Client: My target is the Cupin 2 conserved barrel domain protein from Dethiosulfovibrio: MKDLFVDYSGVRPRLDNGDMVQKVLARGGKLMLAETAFPKKGAVLPDHSHDHEQVTYMVKGRLLFSVEGVRREIGPGDSVYIPANAVHGARVLEDGTVAVDAFTPQREDFLE

The starting binder is this nanobody: EVQLVESGGGLVQAGGSLRLSCVASGIIKSLYSMAWYRQPPGNERDWVATIYGSTIKYADSVKGRFTVSRDNAKNTLYLQMNSLEPEDTATYYCWDGSRNIWGQGTLVTVSS

A model of the two together, with the target as the first chain:
């Protein structure tokens, strides 16, 4: 059984590659929450797609976010909806940018 | 360390075909979220195709001519390129979407 409560201090990154540090937070059933931190501006998430619906919430910093060719800068408190199979990407505009993503269904590739 | 290595590029005449390979190694356990990009000389890197789970998507410019496949036993992603045009000349990169890892690229040159 997956734990219902996730203590952030005990979460280890699933990915830490110099450009981004990604942590899987609470998840279960059809939902997953993940946090991505970007230490340095200039990092790029290339345009890509997946069959998950996604909502991104900005915790701090700034991204230039693209969904289906529509580009917007997003900063703390902003959110964006990415429909299933929509092409999306981002460019990091500030050091120390942090975003949280919710996915449905869970990103099984994050659990490897 | 995780590594992606592209191969199969070369010089080909317009109308010809090539098959590119991308061999994954290291901690990559599956080719669940993979993509091909290309960078024409003097230009930015453009998305070509994505495979995510069982879903495959292509850029409009390559639909019907390019086919993505993978062989999980060999941990290899393929790009079959048919009916090549001079505009397809580029360095082709594979990308692991789960970890935001790029290969080093393989050059394709399509002559008139």
């Amino acid at each position: 059984m997956k734990d219902l409560f996730v203590d952030y201090s005990g979460v280890r990154p699933r990915l830490d590659n110099g450009d981004m540090v990604q942590k899987v937070l609470a998840r279960g059933g059809k939902l997953m929450l993940a946090e991505t931190a970007f230490p340095k501006k200039g990092a790029v998430l290339p345009d890509h797609s997946h069959d998950h619906e996604q909502v991104t919430y900005m915790v701090k910093g700034r991204l230039l976010f693209s969904v289906e060719g529509v580009r917007r800068e997003i900063g703390p408190g902003d959110s964006v909806y990415i429909p299933a199979n929509a092409v999306h990407g981002a460019r990091v505009l500030e050091d120390g940018t942090v975003a949280v993503d919710a996915f449905t269904p869970q990103r099984e590739d994050f659990l490897e | 360390e995780v590594q992606l290595v592209e191969s199969g590029g070369g010089l080909v005449q317009a109308g010809g075909s090539l098959r590119l390979s991308c061999v994954a190694s290291g901690i990559i356990k599956s080719l669940y979220s993979m993509a091909w990009y290309r960078q024409p000389p003097g230009n930015e890197r453009d998305w070509v195709a994505t495979i995510y789970g069982s879903t495959i998507k292509y850029a409009d410019s390559v639909k019907g001519r390019f086919t993505v496949s993978r062989d999980n036993a060999k941990n290899t992603l393929y790009l079959q390129m048919n009916s090549l045009e001079p505009e397809d000349t580029a360095t082709y990169y594979c990308w692991d979407g789960s970890r935001n890892i790029w290969g080093q690229g393989t050059l394709v040159t399509v002559s008139s």

How does it sit on the target?

Consultant: Every structure and verdict on binding here comes from computation rather than experiment. Numbering is sequential along each chain, not an antibody scheme.

The binder's Tyr37, Trp95 and Trp102 gather around Pro46 in a target loop, with Trp95 also against target His48. Binder Tyr32, Tyr52 and Ser98 meet Asp109 in a target helix, while binder Ser30 and Arg99 engage target Glu112. CDR3 also reaches the target's Arg14, Leu15, Asn17 and Met20. This design is our initial baseline, and each variant is built on the current baseline and compared with it.

Client: What happens if the binder takes tyrosine 32 to lysine together with lysine 57 to arginine?

Consultant: Tyr32, in CDR1, rests on target Asp109, and Lys57, in CDR2, only grazes target Ser49 and Asn85. The modelled interface improves, so both mutations enter the baseline.

Lys32 forms a salt bridge with target Glu108. Arg57 forms another with target Glu68, hydrogen-bonds to the backbone of Asn85 and lies against Val87. Elsewhere, binder Trp47 and Thr50 gain contacts while Tyr52 and Arg99 lose some. Pairing positive side chains with acidic ones probably helps, though this variant cannot divide the credit.

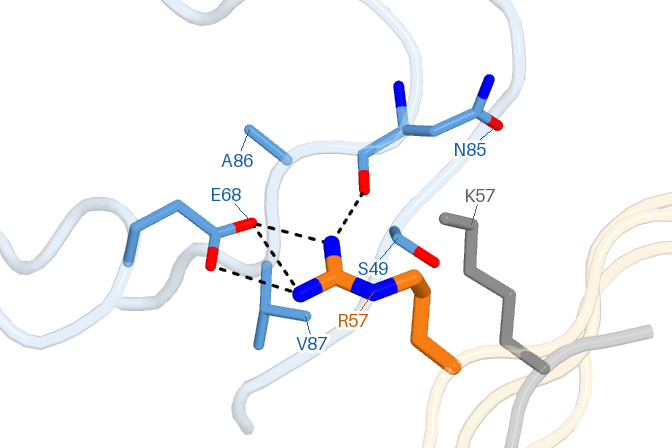
Lysine 57 to arginine, with the old side chain gray, the new one orange, and target residues including Glu68, Asn85 and Val87 blue. These views use one predicted model apiece and draw its polar contacts as dashes; the text follows the consensus of the predictions, so the two can differ.

Client: And threonine 55 to serine with glycine 97 to valine?

Consultant: Thr55 in CDR2 leans on target Asn85, while Gly97 in CDR3 has no consistent target contact. The calculation strongly disfavors the pair and finds no reliable placement for the binder. Valine may crowd CDR3 or restrict its backbone, or the threonine methyl may matter, but neither mutation is isolated.

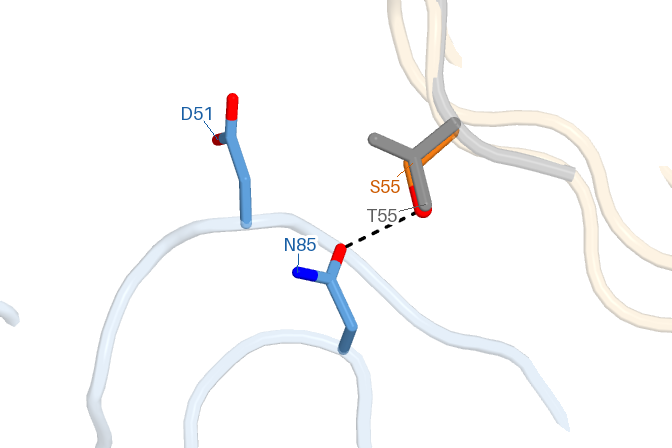
Threonine 55 to serine, beside target Asp51 and Asn85.

Client: What about tyrosine 52 to glycine?

Consultant: This CDR2 tyrosine lies against target His50, His52 and Asp109 and hydrogen-bonds to Glu108 and Asp109. The modelled interface comes out about level, and the baseline keeps tyrosine.

Gly52 merely brushes the target, while binder Thr50 gains a hydrogen bond to target Ser49. That may compensate in part. A residue with many contacts can evidently be dispensable in the prediction.

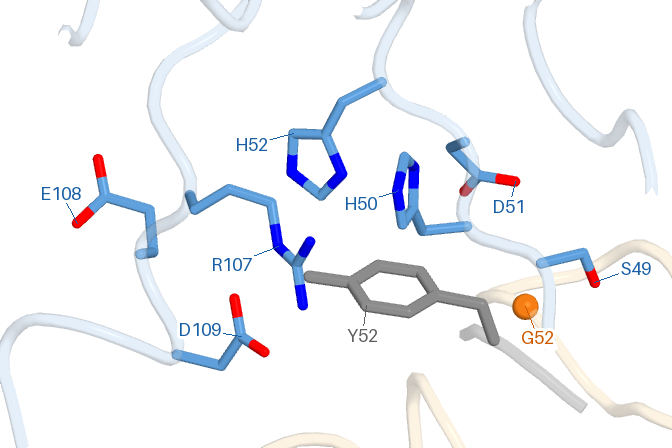
Tyrosine 52 to glycine, with target His50, His52, Glu108 and Asp109.

Client: How does tryptophan 95 to threonine fare?

Consultant: Trp95 in CDR3 sits against target Pro46 and His48. With threonine, the modelled interface deteriorates sharply, leaving no trustworthy binding geometry. A broad indole suits the rings of proline and histidine, and a small branched side chain probably cannot cover them.

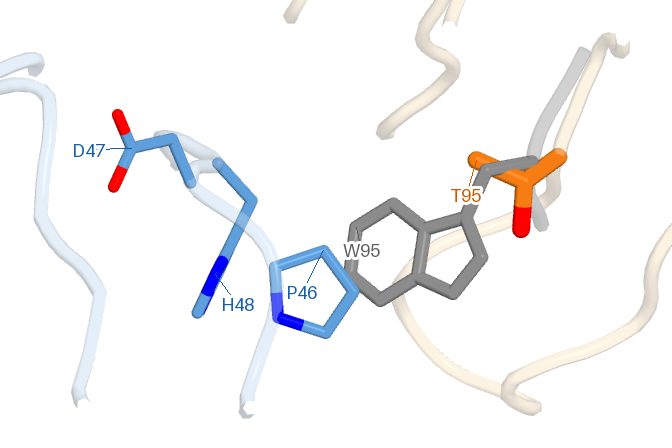
Tryptophan 95 to threonine, near target Pro46, Asp47 and His48.

Client: Suppose we change lysine 32 to arginine.

Consultant: Lys32 lies along target Glu108 and pairs with its charge. The calculation has no real preference, so lysine stays. Arginine keeps both interactions, suggesting that either long, positive side chain serves, although binder Thr50, Thr55 and Arg57 each give up some contact.

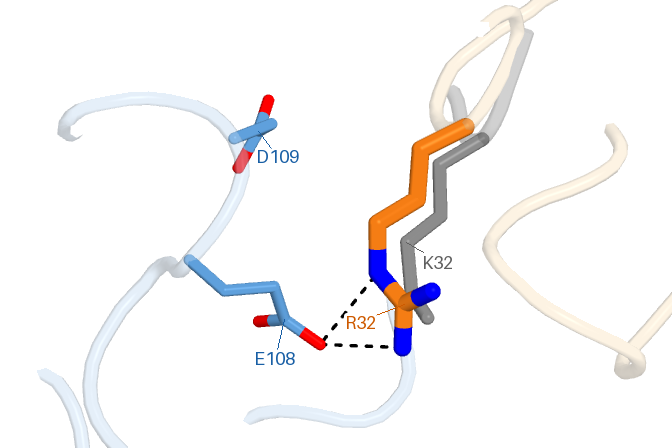
Lysine 32 to arginine, beside target Glu108 and Asp109.

Client: And lysine 32 to asparagine?

Consultant: The starting point is the same salt bridge to target Glu108. This variant is heavily disfavored, and the binder cannot be placed with confidence. Asparagine is polar, but it likely lacks both the reach and the charge to engage that glutamate.

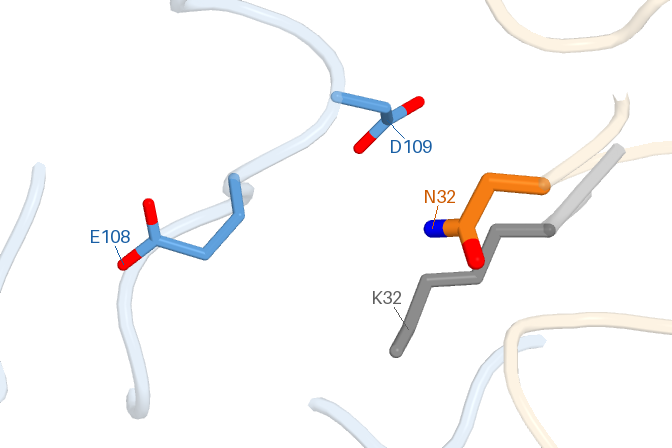
Lysine 32 to asparagine, with target Glu108 and Asp109.

Client: What does arginine 57 to leucine do?

Consultant: Arg57 engages the target's Glu68, Val87 and Asn85 backbone. The modelled interface deteriorates greatly, with no dependable complex to inspect. Leucine might suit the valine, but its side chain offers neither a salt bridge nor a hydrogen bond, which is the likely cost.

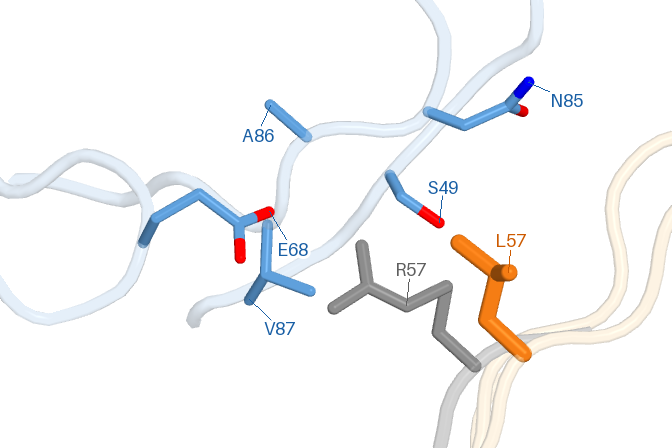
Arginine 57 to leucine, near target Glu68, Asn85 and Val87.

Client: How about asparagine 100 to glutamine?

Consultant: In the baseline, Asn100 of CDR3 only skims target Leu15, Asn17, Met20 and Pro46. Glutamine is favored by the calculation and joins Lys32 and Arg57 in the baseline.

Gln100 settles against target Leu15 and Met20. Its extra methylene plausibly brings it within reach of those nonpolar side chains while preserving a polar tip.

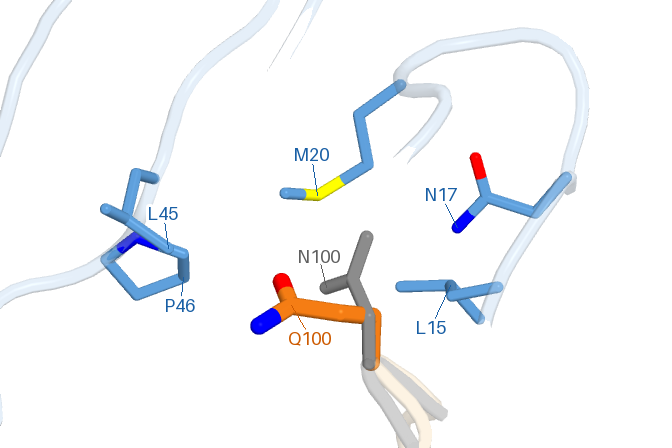
Asparagine 100 to glutamine, among target Leu15, Asn17, Met20 and Pro46.

Client: What comes of lysine 32 to histidine plus tyrosine 52 to glutamate?

Consultant: Lys32 pairs with target Glu108. Tyr52 now touches target His50, Asp51, His52, Glu108 and Asp109, hydrogen-bonding to the last. The combination is strongly disfavored, and no convincing arrangement emerges.

Histidine is shorter than lysine and mostly neutral, and glutamate would bring negative charge to an already acidic patch. Either or both could be responsible.

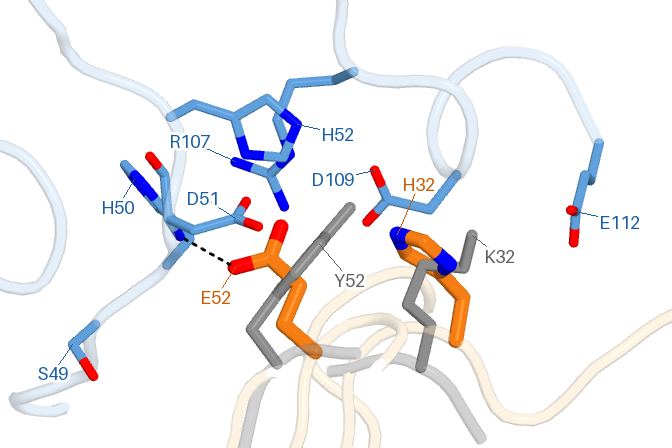
Tyrosine 52 to glutamate and lysine 32 to histidine, with target His50, Asp51, His52, Arg107 and Asp109.

Client: What if we take lysine 32 to tyrosine, the starting residue?

Consultant: That replaces the partner of target Glu108 while keeping Arg57 and Gln100. The modelled interface deteriorates severely, and the binder's position becomes uncertain. This supports a contribution from Lys32 itself, probably through its charge. The starting design does dock with tyrosine here, however, so the contacts don't explain the size of the drop.

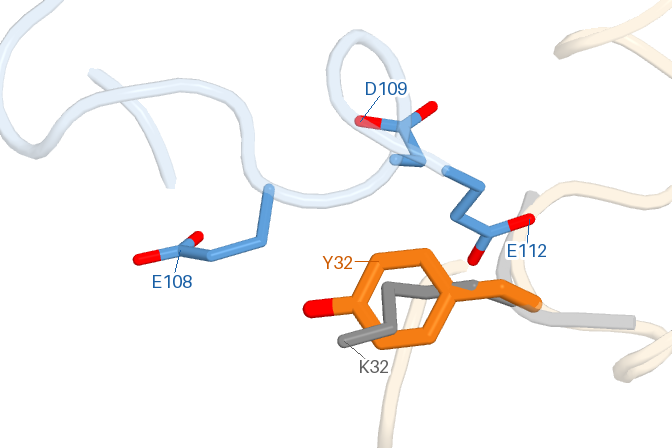
Lysine 32 to tyrosine, near target Glu108, Asp109 and Glu112.

Client: And glutamine 100 to leucine?

Consultant: Gln100 rests on target Leu15 and Met20. Leucine is disfavored by the calculation. It touches the same pair and even adds a hydrogen bond from its backbone to target Asn17, so the contacts don't account for the result. Perhaps glutamine's combination of length and a polar end fits better than a purely nonpolar group.

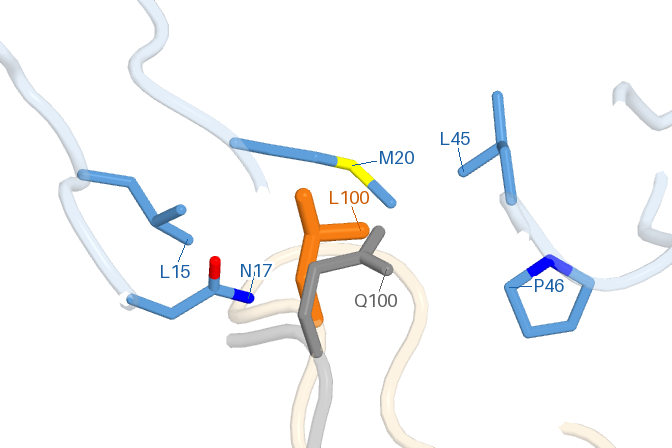
Glutamine 100 to leucine, beside target Leu15, Asn17 and Met20.

Client: How does arginine 57 to lysine compare?

Consultant: Arg57 holds its salt bridge to target Glu68 and its hydrogen bond to the Asn85 backbone. The modelled interface deteriorates with lysine, so arginine stays.

Lys57 makes both interactions and touches target Val87 too, leaving no missing contact to blame. Arginine's broad guanidinium group may bridge the two polar partners with better geometry.

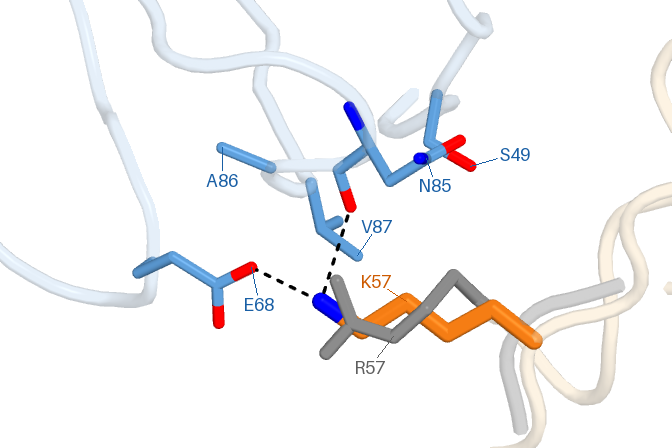
Arginine 57 to lysine, with target Glu68, Asn85 and Val87.

Client: What about serine 30 to asparagine alongside tyrosine 52 to asparagine?

Consultant: Ser30 in CDR1 hydrogen-bonds to target Glu112, and Tyr52 spans the target's His50 loop and Asp109 helix. The calculation disfavors this variant by a wide margin and settles on no credible complex.

Since glycine is tolerated at 52 in an earlier baseline, losing the ring may not be the whole story. Asparagine could fit poorly at either position.

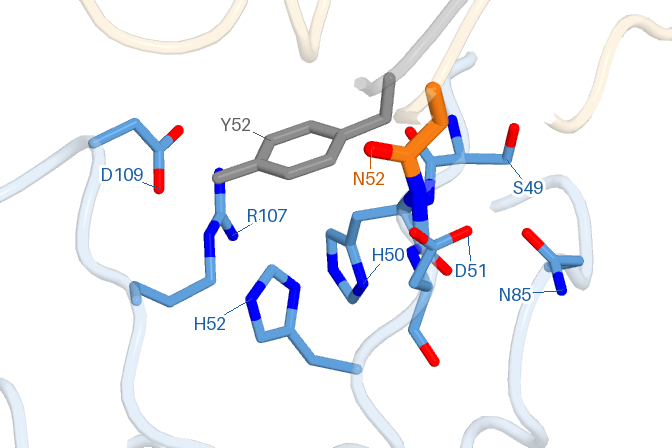
Tyrosine 52 to asparagine, among target His50, Asp51, His52 and Asp109.

Client: And lysine 32 to arginine with arginine 57 to alanine?

Consultant: These residues form the salt bridges to target Glu108 and Glu68, respectively. The modelled interface deteriorates steeply, with no reliable docking. Arginine at 32 is roughly neutral on its own in an earlier baseline, so suspicion falls on Ala57, which is uncharged and probably too short to reach arginine's partners.

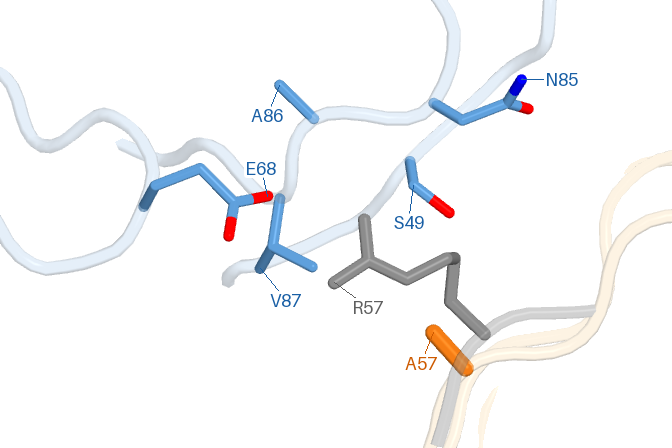
Arginine 57 to alanine, near target Glu68, Asn85 and Val87.

Client: What happens with tyrosine 52 to phenylalanine and serine 98 to alanine?

Consultant: Tyr52 and CDR3's Ser98 both touch target Asp109 and hydrogen-bond to it. The pair of mutations is disfavored and is not carried forward.

Phe52 still lies against the target's His50 loop and Asp109, and Ala98 keeps its backbone hydrogen bond to target Arg14, but neither hydrogen-bonds to Asp109. Removing both hydroxyls probably leaves that carboxylate short of partners, though their separate shares are unknown.

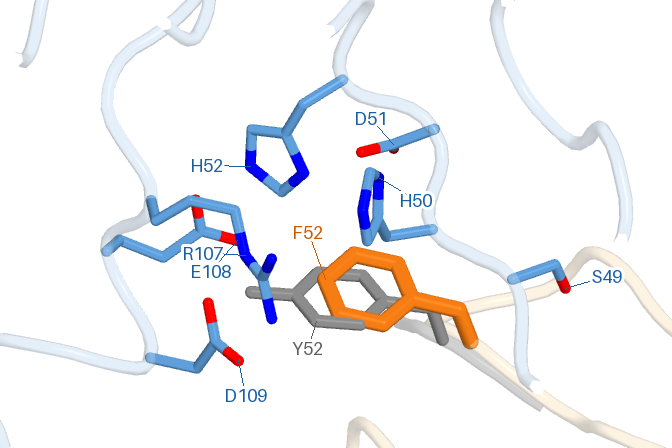
Tyrosine 52 to phenylalanine, with target Ser49, His50, Asp51, His52 and Asp109.

Client: How about serine 33 to histidine?

Consultant: Ser33 in CDR1 makes only glancing contact with target Asp109. The modelled interface improves greatly, and this variant becomes the baseline.

His33 lies against target His48 and hydrogen-bonds to Arg107 and the backbone of Ser49. Binder Lys32 also gains contact with target Asp109, and binder Tyr52 with target Arg107. The imidazole seems to fill space that serine leaves open, offering a flat face for packing and nitrogens that can donate or accept hydrogen bonds.

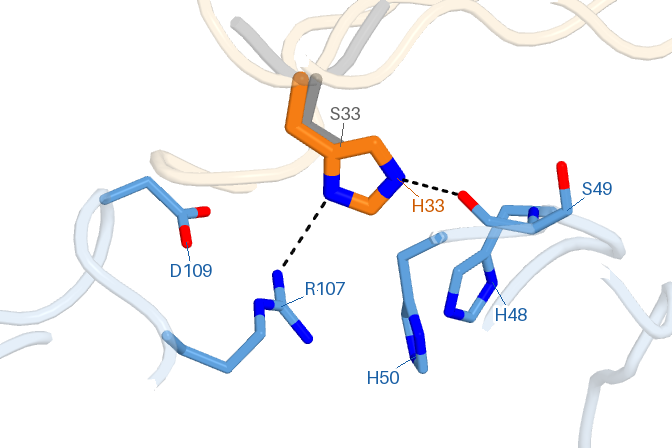
Serine 33 to histidine, among target His48, Ser49, Arg107 and Asp109.

Client: Which design comes out best overall?

Consultant: The one combining tyrosine 32 to lysine, serine 33 to histidine, lysine 57 to arginine and asparagine 100 to glutamine: EVQLVESGGGLVQAGGSLRLSCVASGIIKSLKHMAWYRQPPGNERDWVATIYGSTIRYADSVKGRFTVSRDNAKNTLYLQMNSLEPEDTATYYCWDGSRQIWGQGTLVTVSS

The calculation strongly favors it over the start and predicts its interface with confidence. Whether it really binds is unknown.

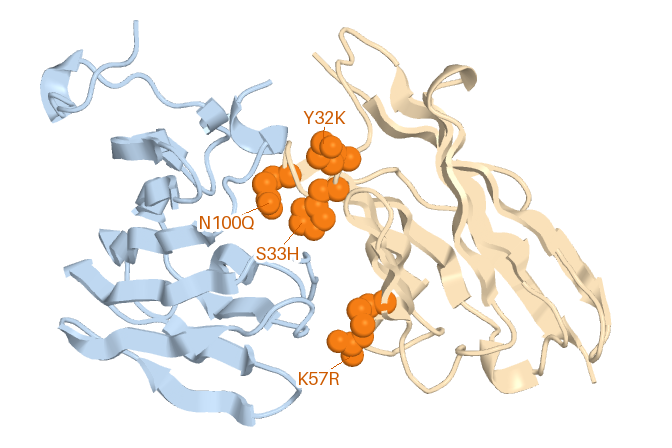
The whole final complex, with the target pale blue, the binder pale orange and the side chains that differ from the start as orange spheres.

Client: So what does this target want from a binder?

Consultant: The predictions favor rings against the target loop from Pro46 to Ser49: tryptophan at binder position 95 and a hydrogen-bonding histidine at 33. Framework Tyr37, Trp47 and Trp102 also contact that loop, though no variant tests them.

They favor long, positive side chains near the target's acids. Position 57 prefers arginine to lysine opposite Glu68. Position 32 accepts lysine or arginine near Glu108 and Asp109, although the final model shows Lys32 against Asp109 without the earlier Glu108 salt bridge. At 100, glutamine suits target Leu15 and Met20 better than asparagine or leucine does.

The calculation argues against neutral replacements at 32 or 57, shrinking Trp95, and removing the hydroxyls of Tyr52 and Ser98 together, even though glycine at 52 alone is tolerated. Mutations at 30, 55 and 97, and glutamate or asparagine at 52, appear only in disfavored pairs, so they call for caution without being individually ruled out.